Nanobody design against an Anaerofustis HPr family phosphocarrier protein

Target, the HPr family phosphocarrier protein from Anaerofustis: MIYSTTVKNETGIHARPAKVLVQEASKFVSDIKIKANDISVNCKSIMSVLALGATKGTNVEIDISGEDEKDAYNAIKYLFENNLNEPK

Starting nanobody, numbered sequentially along the chain: DVQLVESGGGLVQPGGSLRLSCAYSGSISNILIMDWYRQAPGKERELVAGIASPRLGGADSTNYADSVKGRFTISRDSAKNTVYLQMNSLKPEDTAVYYCNAFTQIGLKPYDYWGQGTQVTVSS

Predicted complex (target, then binder):
Amino acid sequence: MIYSTTVKNETGIHARPAKVLVQEASKFVSDIKIKANDISVNCKSIMSVLALGATKGTNVEIDISGEDEKDAYNAIKYLFENNLNEPK
Amino acid sequence: DVQLVESGGGLVQPGGSLRLSCAYSGSISNILIMDWYRQAPGKERELVAGIASPRLGGADSTNYADSVKGRFTISRDSAKNTVYLQMNSLKPEDTAVYYCNAFTQIGLKPYDYWGQGTQVTVSS
Repeated sequence: MIYSTTVKNETGIHARPAKVLVQEASKFVSDIKIKANDISVNCKSIMSVLALGATKGTNVEIDISGEDEKDAYNAIKYLFENNLNEPK
Repeated sequence: DVQLVESGGGLVQPGGSLRLSCAYSGSISNILIMDWYRQAPGKERELVAGIASPRLGGADSTNYADSVKGRFTISRDSAKNTVYLQMNSLKPEDTAVYYCNAFTQIGLKPYDYWGQGTQVTVSS
């Protein structure tokens, strides 16, 4: 399953939003990859997520594949809809 | 493993100040983010302030909940392995148990460590 969105966080996916994303992704057995700036990385690794350099306005694609992919998709979608737990 | 011990809580009047301390020990080189959370009776635990390791590439490694901005300051003394929360202009709504948290990731396993908490009571 593929979820596509744009980074809305004012400072991008920095340490705090990256922790939130990684912790949620790590709850699922599915493979979760995040692609931005022509780089695809493991969404379960905070250092890899930060290496994306995803600033405000960056387009991201999250590729979710596995046994629990539907639940993972819904959880990741909810996080991005809530700005990775940051106020707008 | 990381061990966290909070201290510095107490009873204070509105407008007063307290400084909380969180001493950390153990496998401390794996700590990437340290946070203060609080939980008031009947409420969910909420993030108050956080400080990230420079290893995560952030230029500004601190963040605050809107309800405490301008009143609370998080800081770290790496020589003492301690994170502080300076709380000024305290209000009754700041009454809660305050918890220190450390976030680590080893391989692909994220892990949160928690202290036992310290009570802060703001009352006349």

All structures and binding outcomes here are computed predictions, not measurements.

Round 1. Relative to the starting design, A52D in CDR2 was predicted to strengthen the interaction with the target. The alanine had only grazed target A15, whereas the aspartate formed a salt bridge with target R16. That helical arginine was already paired with binder D35, but its guanidinium group can engage more than one carboxylate, and the added partner probably explained the gain. D52 was carried forward.

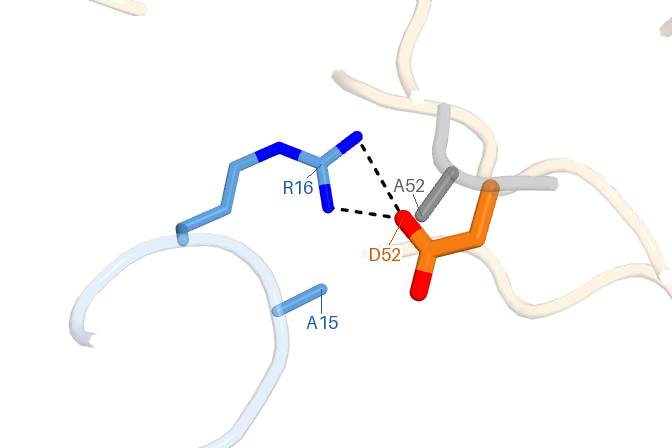
A52D with target A15 and R16, showing the old side chain in gray, the new one in orange and the target's residues in blue. Each close-up shows one of several predicted models, with close polar atoms joined by dashes; only those that persist from model to model count as bonds in the text.

Round 2. Compared with the best design so far, D35V in CDR1 was expected to bind far worse. D35 had formed a salt bridge with target R16, and with valine in its place the nanobody could not be positioned reliably on the target. Valine offers neither charge nor hydrogen bonds to an arginine, and D52 apparently could not make up for the loss. D35 was kept.

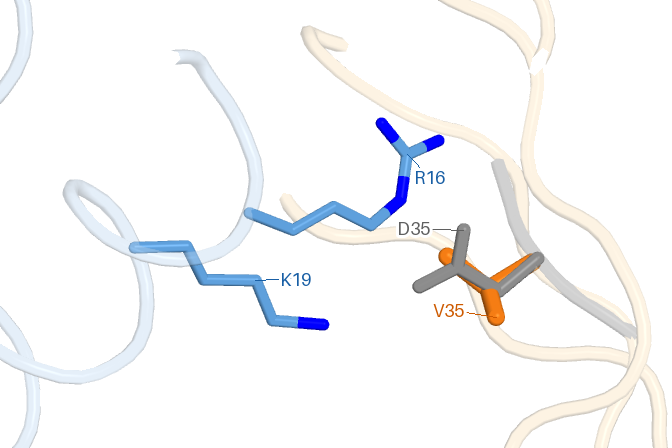
D35V laid onto the earlier design's pose, with target R16 and K19.

Round 3. With I33M in CDR1, predicted binding improved over the best design so far. The isoleucine had rested against target A15 and K19, and the methionine kept that contact while also reaching R16. Arginine and lysine have hydrocarbon stems beneath their charged tips, which a long, flexible, unbranched side chain may follow more closely than isoleucine can. M33 was carried forward.

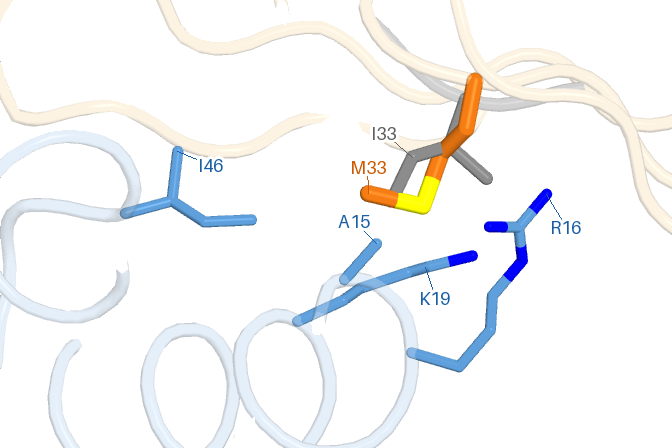
I33M with target A15, R16, K19 and I46.

Round 4. The L108G variant, altered in CDR3, showed poorer predicted binding. The leucine had lain against K44 and S45 in a target loop, while the glycine barely reached K44. Removing the side chain probably left that patch uncovered, and glycine may also have made CDR3 more flexible. L108 stayed.

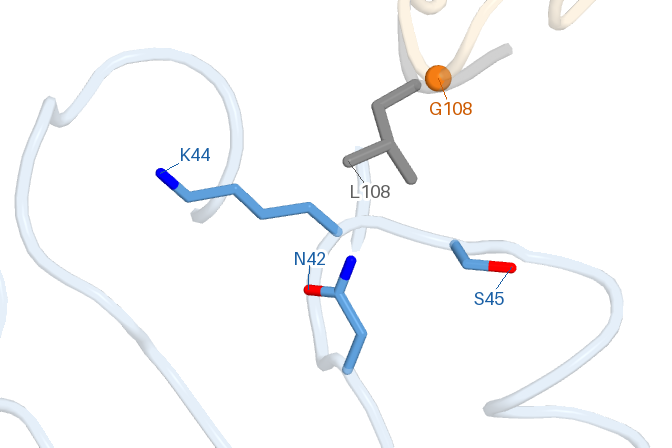
L108G with target N42, K44 and S45.

Round 5. The CDR3 mutation Y111E was predicted to be beneficial. Neither the tyrosine nor the glutamate touched the target consistently, so the contacts did not explain the gain. Extra negative charge might suit a site containing target R16, K19 and K44, or the mutation might affect the shape of CDR3, but both ideas are conjecture. E111 joined D52 and M33 in the best design so far.

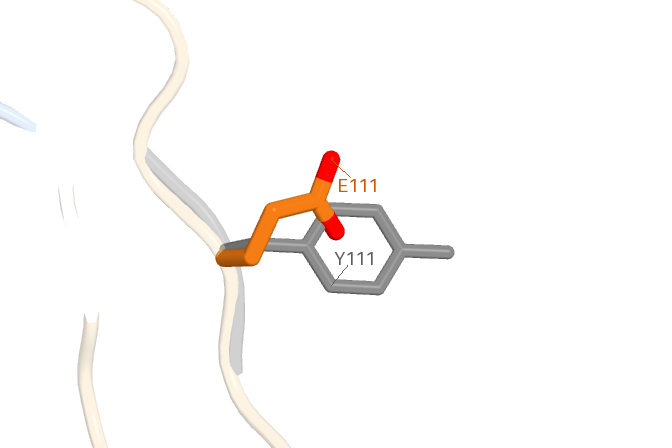
Y111E, with no target residue close enough to be drawn.

Round 6. D52F in CDR2 made the modelled interaction with the target much weaker. The phenylalanine lay against target A15 and L50, giving up the aspartate's salt bridge with R16. The backbone hydrogen bonds from binder M34 and I51 to R16 disappeared too. New hydrophobic contact seemed a poor exchange for the polar network around the arginine, and D52 was kept.

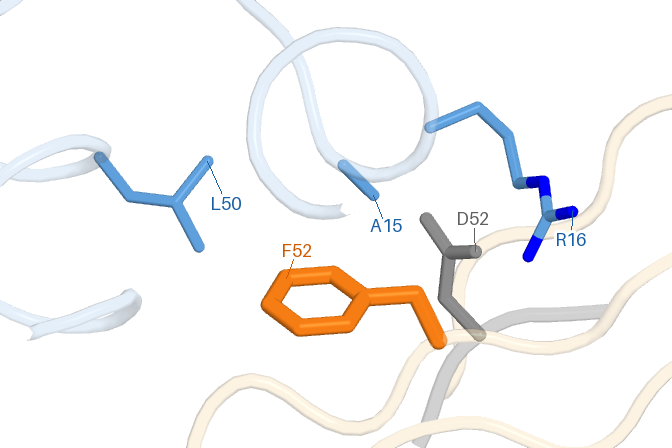
D52F with target A15, R16 and L50.

Round 7. L56I in CDR2 was expected to bind about as well as the best design so far. The leucine had brushed target A15, M47 and L50, and the isoleucine sat more firmly against M47 and L50. The two side chains are alike in size and hydrophobicity, and this nonpolar helical patch appeared to accept either. The closer contact brought no clear advantage, so L56 remained.

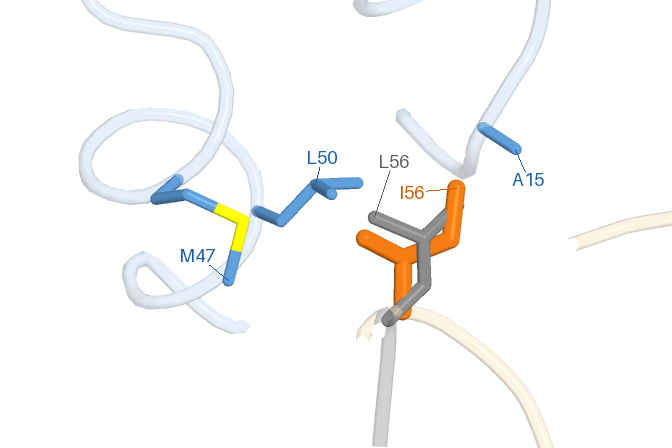
L56I with target A15, M47 and L50.

Round 8. With G50M in CDR2, computed binding deteriorated. Binder G50 had made only faint contact with target R16. The methionine pressed against that arginine, but the backbone hydrogen bond between binder M34 and R16 was lost. Glycine probably left room for the arginine to settle among its polar partners, so filling the space did more harm than good. G50 was retained.

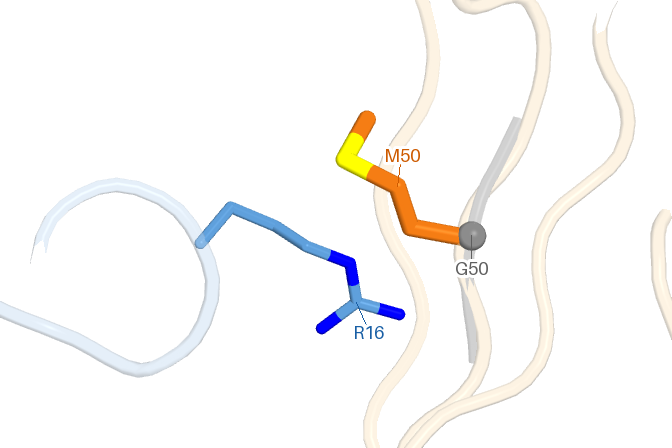
G50M with target R16.

Round 9. The D112W variant, altered in CDR3, showed far poorer predicted binding. D112 had made a salt bridge with target K19 and a hydrogen bond with Q23, and the tryptophan merely leaned against those helical residues. Binder D35 gained a salt bridge with K19, and binder L108 reached target N42. However, the backbone hydrogen bonds from binder M34 and I51 to R16 were lost, as was the hydrogen bond from binder N101 to K19. The aspartate seemed to help organize polar contacts beyond its own, and it was kept.

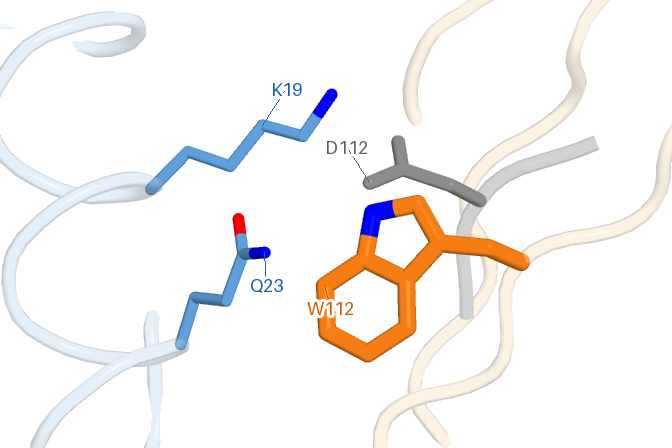
D112W with target K19 and Q23.

Round 10. M33I, which restored the original CDR1 residue, was predicted to be strongly detrimental. Both side chains contacted target A15, R16 and K19, but the surroundings shifted. Binder L32, D52 and N63 gained contact with target I46, A15 and R16, respectively, while the hydrogen bonds from binder M34 and I51 to R16 and from N101 to K19 vanished. Methionine may have let the charged target residues sit better for hydrogen bonding. The drop was more pronounced than the gain in round 3, with E111 now present, and the contacts did not establish why. M33 stayed.

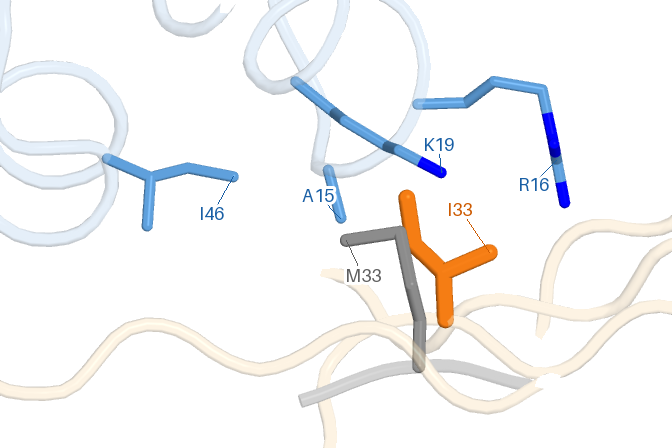
M33I with target A15, R16, K19 and I46.

Round 11. Relative to the best design so far, L108R in CDR3 greatly weakened the predicted interaction. The arginine gave up the leucine's contact with target K44 and S45 and only skimmed S26 and N42. The backbone hydrogen bond from binder I51 to R16 was also lost. Like glycine, arginine failed to cover the target loop, and its positive charge near K44 may have added a further penalty. L108 was kept.

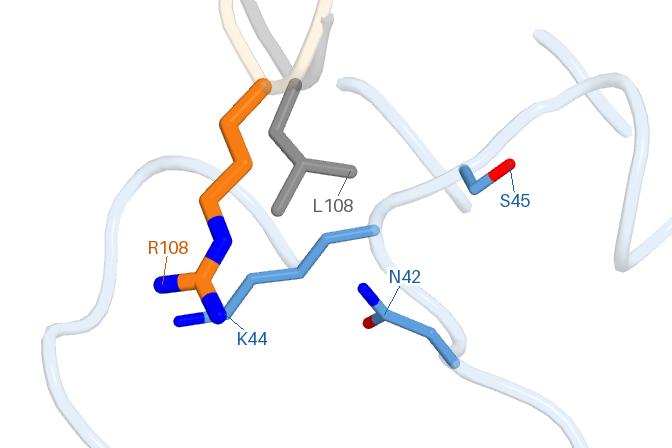
L108R with target N42, K44 and S45.

Round 12. D52E in CDR2 was expected to bind far worse than the best design so far. Although it kept the negative charge, the glutamate lay against target A15 and formed no salt bridge with R16. The hydrogen bonds from binder M34 and I51 to R16 and from binder N101 to K19 were lost as well. One extra methylene probably carried the carboxylate out of position. Together with the alanine and phenylalanine results, this suggested that the position needed both a negative charge and a short reach. D52 remained.

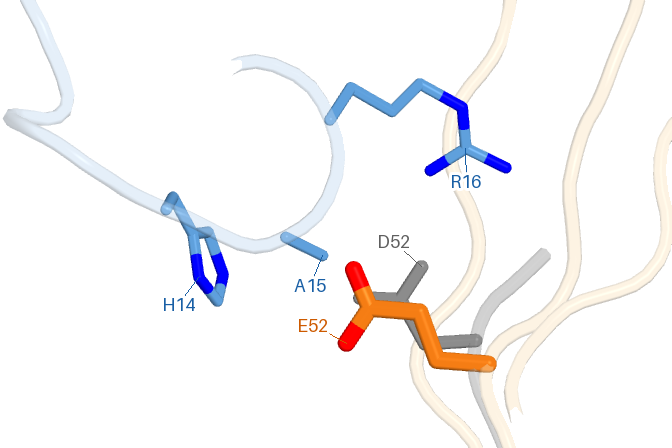
D52E with target H14, A15 and R16.

Round 13. With Q105L in CDR3, predicted binding fell sharply. The glutamine had hydrogen-bonded to the backbone of target K44 and I46, where a loop leads into a helix, and had also rested against I46. The leucine variant yielded no trustworthy bound arrangement. Leucine is similar in size but cannot hydrogen-bond through its side chain, which suggested that the glutamine's amide anchored this part of CDR3. Q105 was kept.

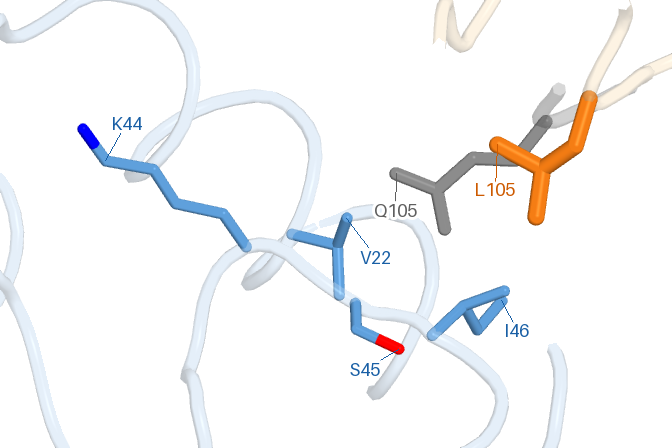
Q105L laid onto the earlier design's pose, with target V22, K44, S45 and I46.

Round 14. The D112K variant, a charge reversal in CDR3, showed much poorer modelled binding. The salt bridge with target K19 and the hydrogen bond with Q23 gave way to a glancing contact with Q23. Binder L56 and L108 gained contact with target A15 and N42, respectively, but binder M34, I51 and N101 again lost their hydrogen bonds to R16 and K19. Repulsion from K19 may have contributed, though neutral tryptophan had also fared badly, so the missing carboxylate was the likelier shared cause. D112 stayed.

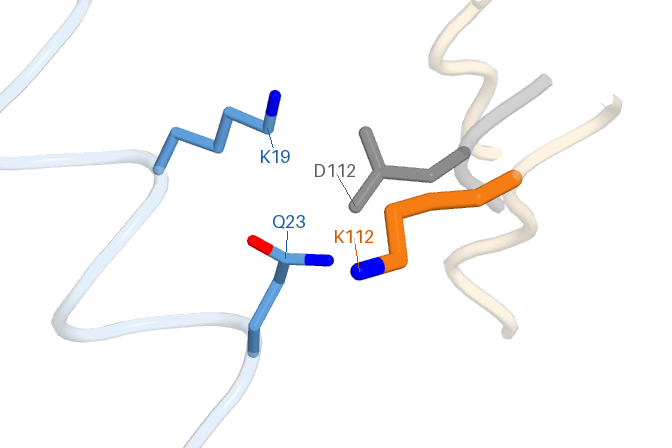
D112K with target K19 and Q23.

Round 15. The CDR1 mutation D35E was predicted to be highly detrimental. The glutamate kept the salt bridge with target R16 and added one with K19, and the binder's framework residue L47 came against R16. However, R16 lost its contact with binder M33 and its hydrogen bonds to the backbone of M34 and I51. The longer acid probably shifted the arginine from its preferred position, a cost the extra salt bridge did not repay. D35 was retained.

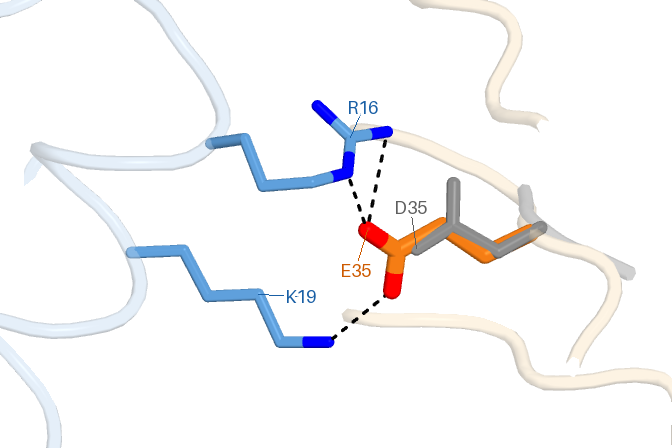
D35E with target R16 and K19.

Round 16. L108A in CDR3 weakened the computed interaction relative to the best design so far. The alanine lost the leucine's contact with target K44 and S45 and only brushed S26. The backbone hydrogen bonds from binder M34 and I51 to R16 also disappeared. Since alanine fell short as glycine had, side-chain bulk seemed to matter more here than backbone flexibility. L108 was kept.

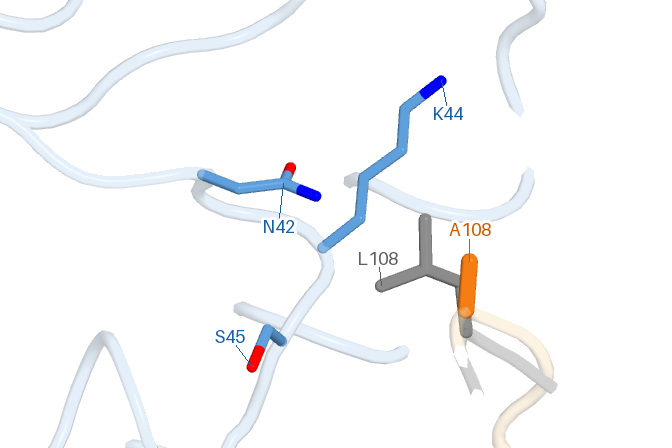
L108A with target N42, K44 and S45.

The best design overall came from round 5 and carried I33M, A52D and Y111E. It was predicted to bind far better than the starting nanobody, with a confidently modelled interface.

Final sequence: DVQLVESGGGLVQPGGSLRLSCAYSGSISNILMMDWYRQAPGKERELVAGIDSPRLGGADSTNYADSVKGRFTISRDSAKNTVYLQMNSLKPEDTAVYYCNAFTQIGLKPEDYWGQGTQVTVSS

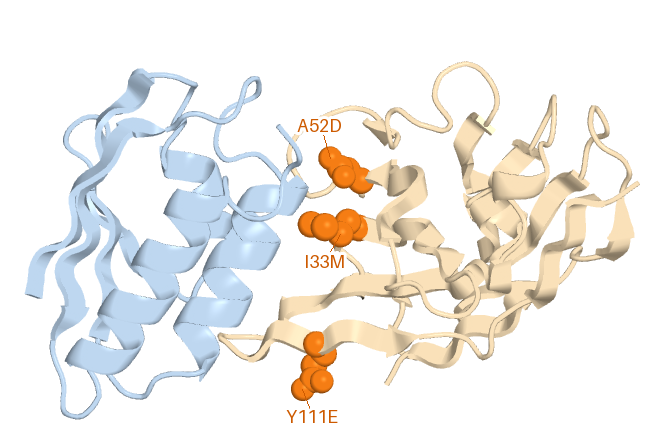
The whole final complex, with the target in pale blue, the binder in pale orange and the side chains that differ from the start as orange spheres.

Against this target, the predictions favored a precise polar fit around R16. That meant aspartate at binder positions 35 and 52, backbone hydrogen bonds from binder M34 and I51, and the space left by binder G50. Methionine at position 33, lying along target A15, R16 and K19, was preferred to isoleucine. Target K19 and Q23 called for aspartate at binder position 112, supported by a hydrogen bond from binder N101 to K19.

Elsewhere in CDR3, the predictions favored glutamine at 105 to engage the backbone of target K44 and I46, and a sizeable nonpolar side chain, leucine, at 108 against K44 and S45. Binder F103 and P110 added contact around target Q23 but were never varied. Position 56 accepted leucine or isoleucine, and glutamate was preferred to tyrosine at 111 for reasons that remained unclear.

The changes to avoid, according to the predictions, were removing or lengthening the acids beside target R16, crowding that arginine, replacing binder D112 or Q105 with hydrophobic residues, shrinking L108, and placing positive charge at 108 or 112. New contacts, even a salt bridge, did not compensate for disturbing the hydrogen bonds around target R16 and K19.